The target is a DUF5615 family PIN-like protein from Bacteroidota.

Target sequence: MPILFDQNISYRVLNLISTEFPDATHVRLIGLTDFNDYQIFMHARREDFEAIVTLDEDFSLLQLEHKAPPKIIWLRTGNCSTAILAQILLDNADLIRQFLNDETFDCLEIFK

Starting minibinder sequence: MKNLSFADIVKKLKELAKEFVKKNLKEAKFRDGNNIFYIEIDKDGDVRATAEQYDPDKGQYIRWRGNFKDLKLQ

The predicted pose of the binder on its target:
Amino acid sequence: MPILFDQNISYRVLNLISTEFPDATHVRLIGLTDFNDYQIFMHARREDFEAIVTLDEDFSLLQLEHKAPPKIIWLRTGNCSTAILAQILLDNADLIRQFLNDETFDCLEIFK
Amino acid sequence: MKNLSFADIVKKLKELAKEFVKKNLKEAKFRDGNNIFYIEIDKDGDVRATAEQYDPDKGQYIRWRGNFKDLKLQ
Repeated sequence: MPILFDQNISYRVLNLISTEFPDATHVRLIGLTDFNDYQIFMHARREDFEAIVTLDEDFSLLQLEHKAPPKIIWLRTGNCSTAILAQILLDNADLIRQFLNDETFDCLEIFK
Repeated sequence: MKNLSFADIVKKLKELAKEFVKKNLKEAKFRDGNNIFYIEIDKDGDVRATAEQYDPDKGQYIRWRGNFKDLKLQ
């Protein structure tokens, strides 16, 4: 399964990153908007999502408690536009794909 | 000096984690240029390892975290 974007990132990011992440989806697009973070995490595990992409610490803490899968991609960017988030993902697309295919690391953080 | 590649970070962290287990440490921090490695024992007794790298060209930090399931304590 692809990467799953959490609700704190606009689903509009998907169109902006489609050249590098064509299979990405969002909690809004798969009917998870009423789920809490734990429910989203366990859904991602059950449905074999590679990773959850998020802006806050909550999924990283869930992964520490419940282990991978899924992997976590935590963008520690603060408040920024969807276009800026998309650019960060595009600029790091190779790094992210290496991380997703890696057997050692389960959580990736990108920050300034 | 150049930043370590992803593969080199994985290799270095595995080497450090093996020394960590061999020395029976609870936590340790290692610095190698723009790279910081942190190793600890998690709540389940597994080795948890973190690598952080500063990329000056992008002006950003990357941090990776993982567990070494195959390491055995002596």

All structures and binding changes here are computed rather than measured, and each outcome reflects how a structure prediction model rates the variant's interface.

## Variant 1

Q: What does I9Y+D46N+R65Y do to the starting binder?

A: It is predicted to bind much more weakly, so the start remains the running best. R65, on the binder's fourth strand, hydrogen bonds to target S60 and Q63. Tyrosine keeps the backbone pairing but trades those bonds for one to target E109. In the binder's first helix, Y9 loses the contact with target F105, while N46 gives up only a marginal one. Losing arginine's long polar reach is a plausible cause, though it is not tested alone.

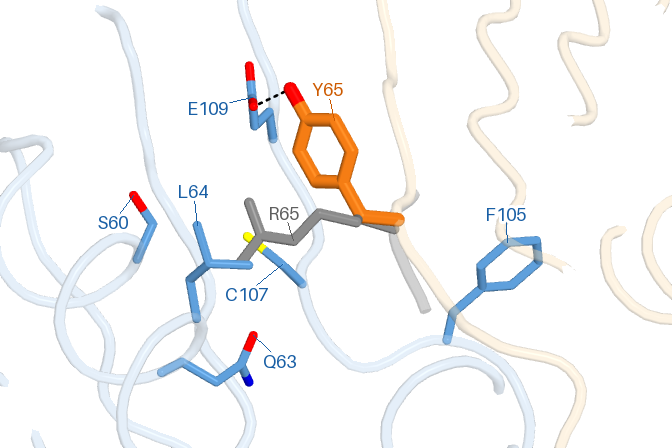
R65Y near target S60, Q63 and E109, with the old side chain gray, the new one orange and target residues blue. Dashes in these pictures mark polar contacts in a single prediction; only those that persist from model to model count as bonds in the text.

## Variant 2

Q: How does S5T+I9L+W64L compare with the start?

A: This variant is predicted to bind more tightly and becomes the running best. On the fourth strand, leucine keeps tryptophan's contacts with target F105 and L108 and swaps L95 for F99, while binder F6 picks up L95. The smaller side chain may let this hydrophobic cluster settle better. Neither T5 nor L9 holds a target contact, but either could contribute indirectly.

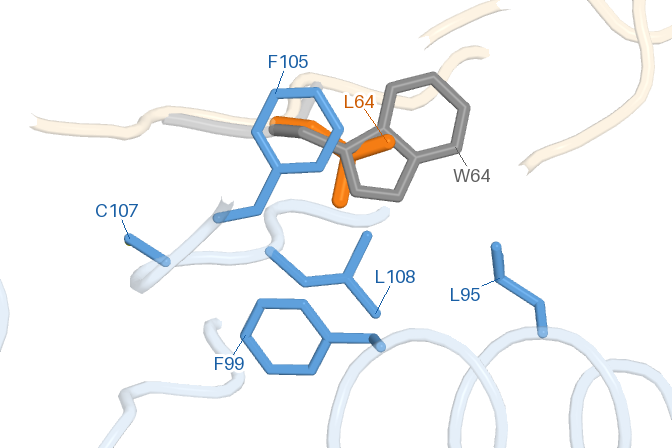
W64L among target L95, F99, F105 and L108.

## Variant 3

Q: What happens with L13E+L64F?

A: Predicted binding is about level with the running best, and neither mutation is kept. Binder F64 adds target L95 to leucine's contacts, and E13 in the helix still rests against target F105. Touching more of the hydrophobic patch brings no evident gain, although a charge placed beside it could be masking one.

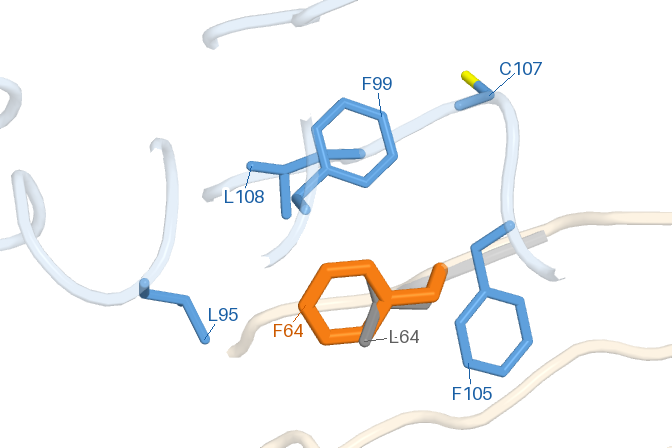
L64F among target L95, F99, F105 and L108.

## Variant 4

Q: And Q60E+Y61H+I62Y, at the start of the fourth strand?

A: There is no clear change in predicted binding, so the running best stays. Binder E60 loses glutamine's hydrogen bond to target N92 and its packing. H61 preserves the backbone bond to target F111, and Y62 reaches L108 as well as L95. This end of the strand seems accommodating.

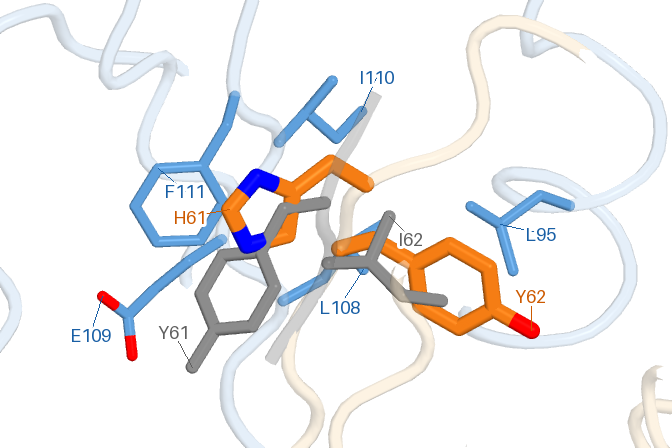
I62Y and Y61H beside target L95, L108 and F111.

## Variant 5

Q: What comes of F6Y+I62T?

A: The pair is predicted to bind about as tightly as the running best and is set aside. In the helix, Y6 keeps phenylalanine's packing against target L95, Q98, F99, D102 and F105 and adds a hydrogen bond to D102. Binder T62 still touches L95, though a smaller, more polar side chain there might offset any benefit.

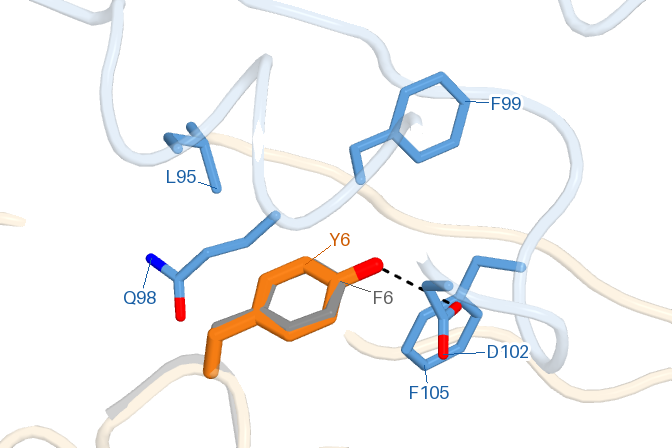
F6Y with target L95, Q98, F99, D102 and F105.

## Variant 6

Q: How about F6Y+G66A?

A: The model predicts tighter binding, making this the new running best. Binder Y6 again bonds to target D102. On the fourth strand, alanine's methyl group rests on target T104 and F105, which glycine only grazed. Since F6Y brought no net gain alongside I62T, filling this small gap may be what helps, but neither mutation is tested alone.

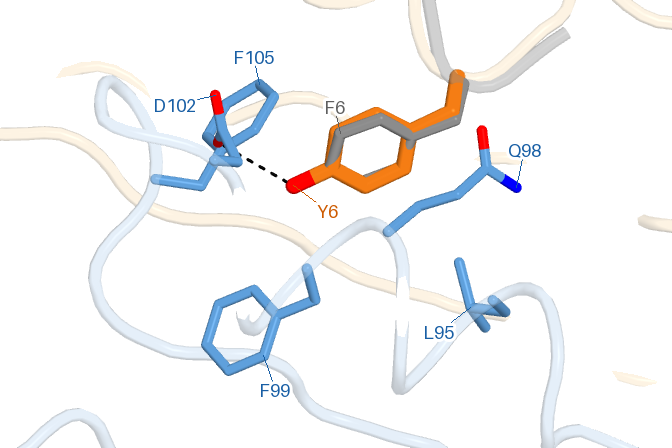
F6Y beside target D102, F99 and F105.

## Variant 7

Q: What is the effect of Y6N+D42F+R65Y?

A: Predicted binding is far weaker, and the variant is dropped. Binder N6 retains only target L95 from the ring's broad footprint, and F42 loses a salt bridge to target K67. Y65 again forfeits the bonds to target S60 and Q63. Both R65Y variants fare badly, which casts suspicion on it, though losing the ring at position 6 could matter as much.

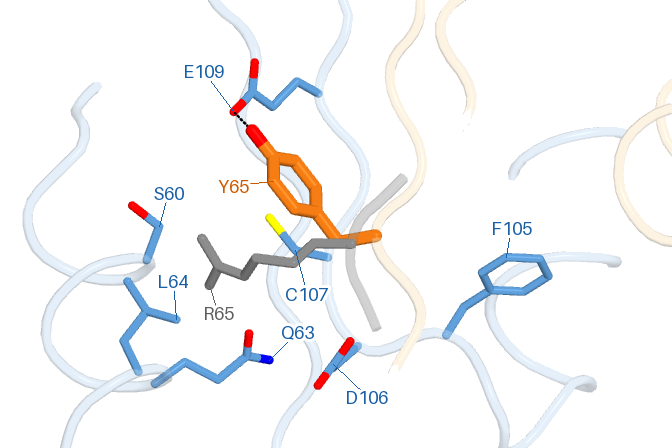
R65Y near target S60, Q63, C107 and E109.

## Variant 8

Q: Where does L13A+E27S+Y61T land?

A: It is predicted to bind much like the running best, which stays. Binder A13 still touches target F105, and position 27 lies away from the interface. T61 loses packing on target K112 but keeps both packing and backbone bonding with F111, suggesting that the ring is dispensable here.

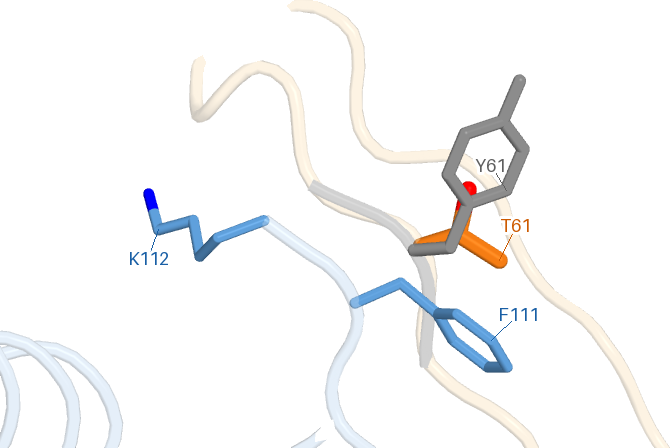
Y61T beside target F111 and K112.

## Variant 9

Q: Does E40D+D57K+N67L change anything?

A: Predicted binding barely moves, and nothing is carried forward. Binder positions 40 and 57 have no lasting target contact. L67, on the fourth strand, leans on the target's K67, while binder D46 loses its salt bridge to that lysine. The exchange may simply be even.

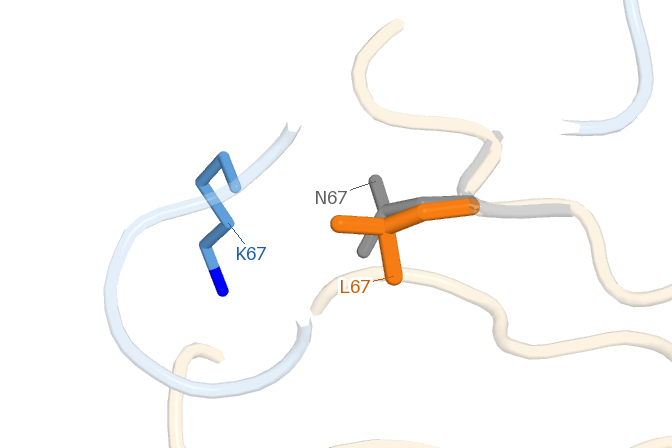
Binder N67L next to target K67.

## Variant 10

Q: What about M1D+N24K+N67L?

A: Again the predicted binding is essentially unchanged, and the running best holds. Binder loop positions 1 and 24 stay off the target. L67 meets target K67 as before, and now binder D42 and D46 both lose their salt bridges to it. Those charge pairs appear to be optional.

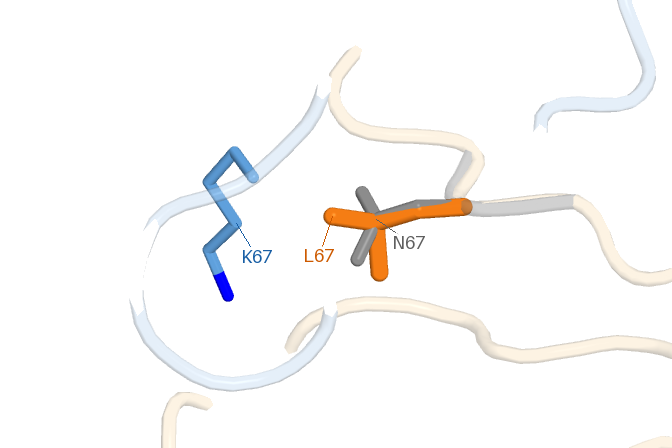
Binder N67L alongside target K67.

## Variant 11

Q: How does D44L+Y61W+I62F fare?

A: It is expected to bind about as well as the running best and is not adopted. Binder W61 keeps the contacts with target F111 but loses K112, while F62 adds target L108. Loop position 44 only brushes target K67 either way. Larger rings seem to fit this stretch of strand without a net benefit.

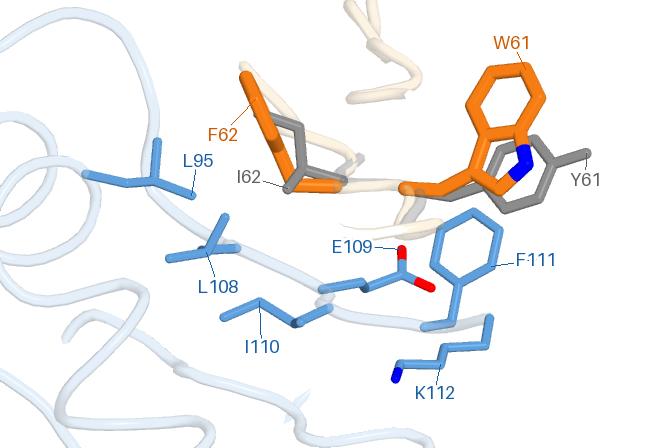
Y61W and I62F near target L95, L108, F111 and K112.

## Variant 12

Q: What follows from D42S+D46Y+K58L?

A: Binding is predicted to stay about the same, so the running best is retained. The binder's second and third strands both lose their salt bridges to target K67, though Y46 lies against it and binder D44 forms a replacement bridge. In a loop, L58 exchanges hydrogen bonds to target D91 and N92 for packing on D91. These polar contacts look replaceable.

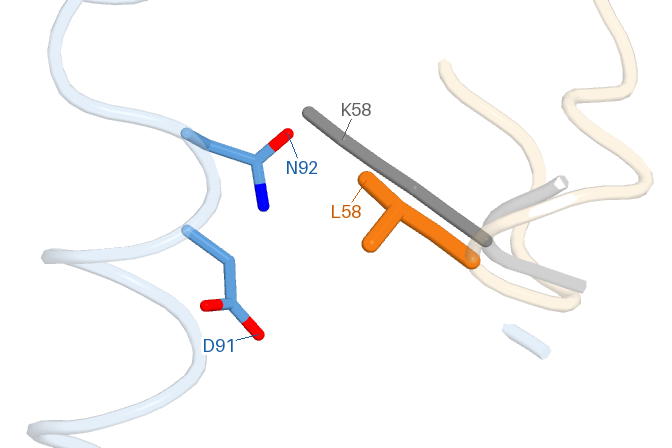
K58L beside target D91 and N92.

## Variant 13

Q: What does K14L+R63F+L64I do?

A: It is predicted to bind much more weakly and is discarded. In the helix, L14 loses lysine's hydrogen bond to target T104. Binder F63 escapes the nearby positive charge of target R76, but gives up the salt bridge to E109 and packing on F111. Binder I64 keeps F105 and loses F99 and L108, perhaps because isoleucine branches close to the backbone. Any of these losses could contribute.

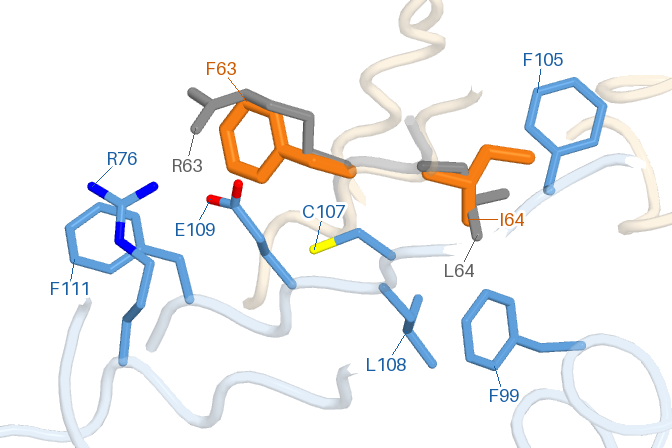
R63F and L64I near target R76, F99, F105, L108, E109 and F111.

## Variant 14

Q: How does L4M+Y61T compare?

A: The prediction shows no real difference in binding, and the running best stands. Binder loop position 4 stays clear of the target. T61 again keeps its backbone bond to target F111, an interaction that does not call for a particular side chain.

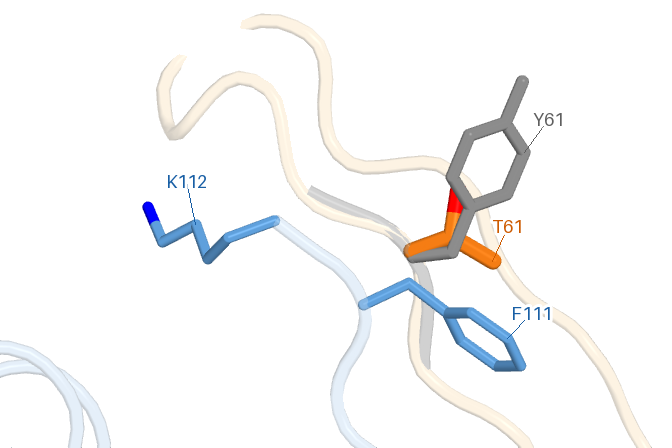
Y61T next to target F111 and K112.

## Variant 15

Q: What happens with R31E+E52V?

A: Predicted binding holds steady, and neither mutation is kept. The charge reversal on the binder's first strand lies outside the interface, and V52 on the third loses only a glancing contact with target F111. Binder K58 also lets go of target D91 and N92 with no apparent net cost.

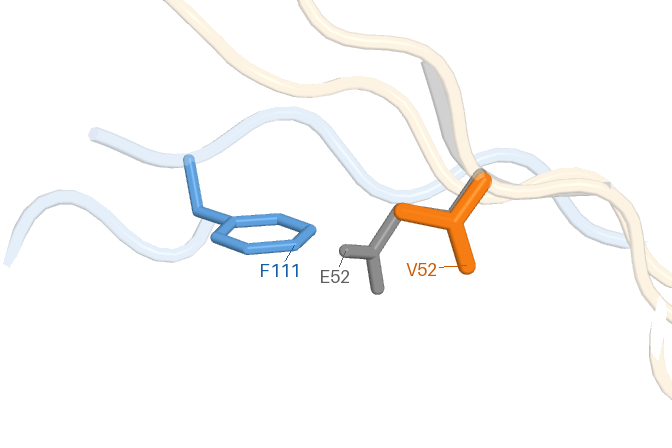
E52V near target F111.

## Variant 16

Q: And E40D+Y61T?

A: This pair is predicted to roughly match the running best in binding and does not replace it. Binder D40 makes no steady contact, and T61 once more keeps target F111 while releasing K112. That supports the view that position 61 contributes mainly through its backbone.

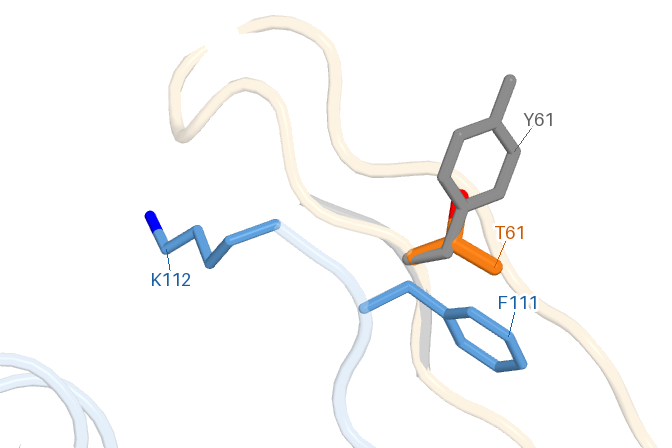
Y61T with target F111 and K112.

## Variant 17

Q: What is the result of Y6K+D46S?

A: The variant is predicted to bind far more weakly and is set aside. Binder K6 still touches target Q98 and D102 but leaves L95, F99 and F105, and neighboring helix contacts with target T104 fall away. S46 loses the bridge to target K67. Because other variants shed that bridge without clear harm, the missing ring is the likelier cause.

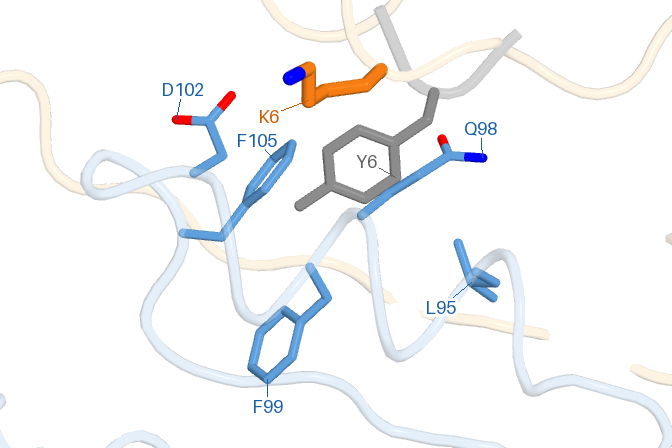
Y6K among target L95, Q98, F99, D102 and F105.

## Variant 18

Q: How does Y6T+E52I+L64P do?

A: Much weaker binding is predicted, so the running best stays. Binder T6 reaches only target Q98, hydrogen bonding to it, and I52 remains marginal. Binder P64 loses target F99, and proline may also distort the strand, since R65 next door loses its bond to the backbone of target S60. Both sides of the binder's hydrophobic cluster change, so the blame cannot be divided.

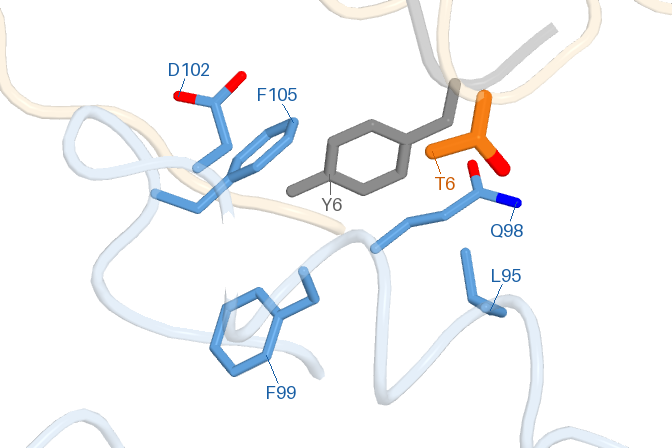
Y6T among target L95, Q98, F99, D102 and F105.

## What this target wants

The best design overall is variant 6, which carries S5T+F6Y+I9L+W64L+G66A and is predicted to bind more tightly than the start, with a confidently modelled interface.

Final sequence: MKNLTYADLVKKLKELAKEFVKKNLKEAKFRDGNNIFYIEIDKDGDVRATAEQYDPDKGQYIRLRANFKDLKLQ

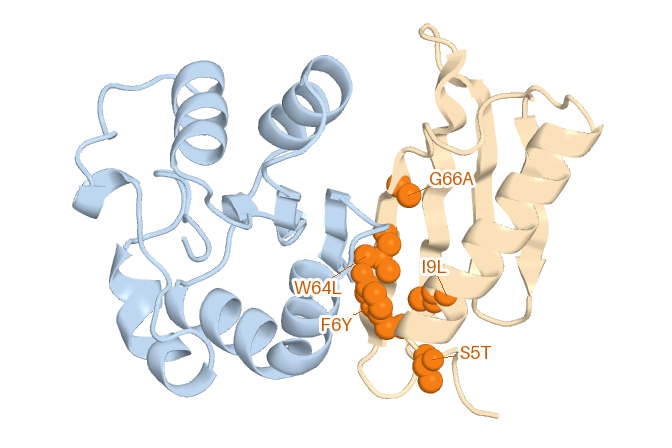
The final complex, with the target pale blue, the binder pale orange and side chains that differ from the start as orange spheres.

The predictions favor a binder strand that pairs with the target's backbone from D106 to F111, together with hydrophobic cover for target L95, F99, F105 and L108. On the binder, that means an aromatic ring at position 6, leucine or phenylalanine at 64, and probably alanine at 66. They also favor keeping the long polar side chains of binder R65, R63 and K14, which reach target S60 and Q63, E109, and T104 respectively, although each was only changed alongside other mutations.

Binder positions 13, 61 and 62 accept varied side chains, and the salt bridges to target K67 appear dispensable. The changes to avoid are those found in variants predicted to bind much more weakly: a small polar residue or lysine at 6, isoleucine or proline at 64, an aromatic ring in place of R63 or R65, and leucine at 14.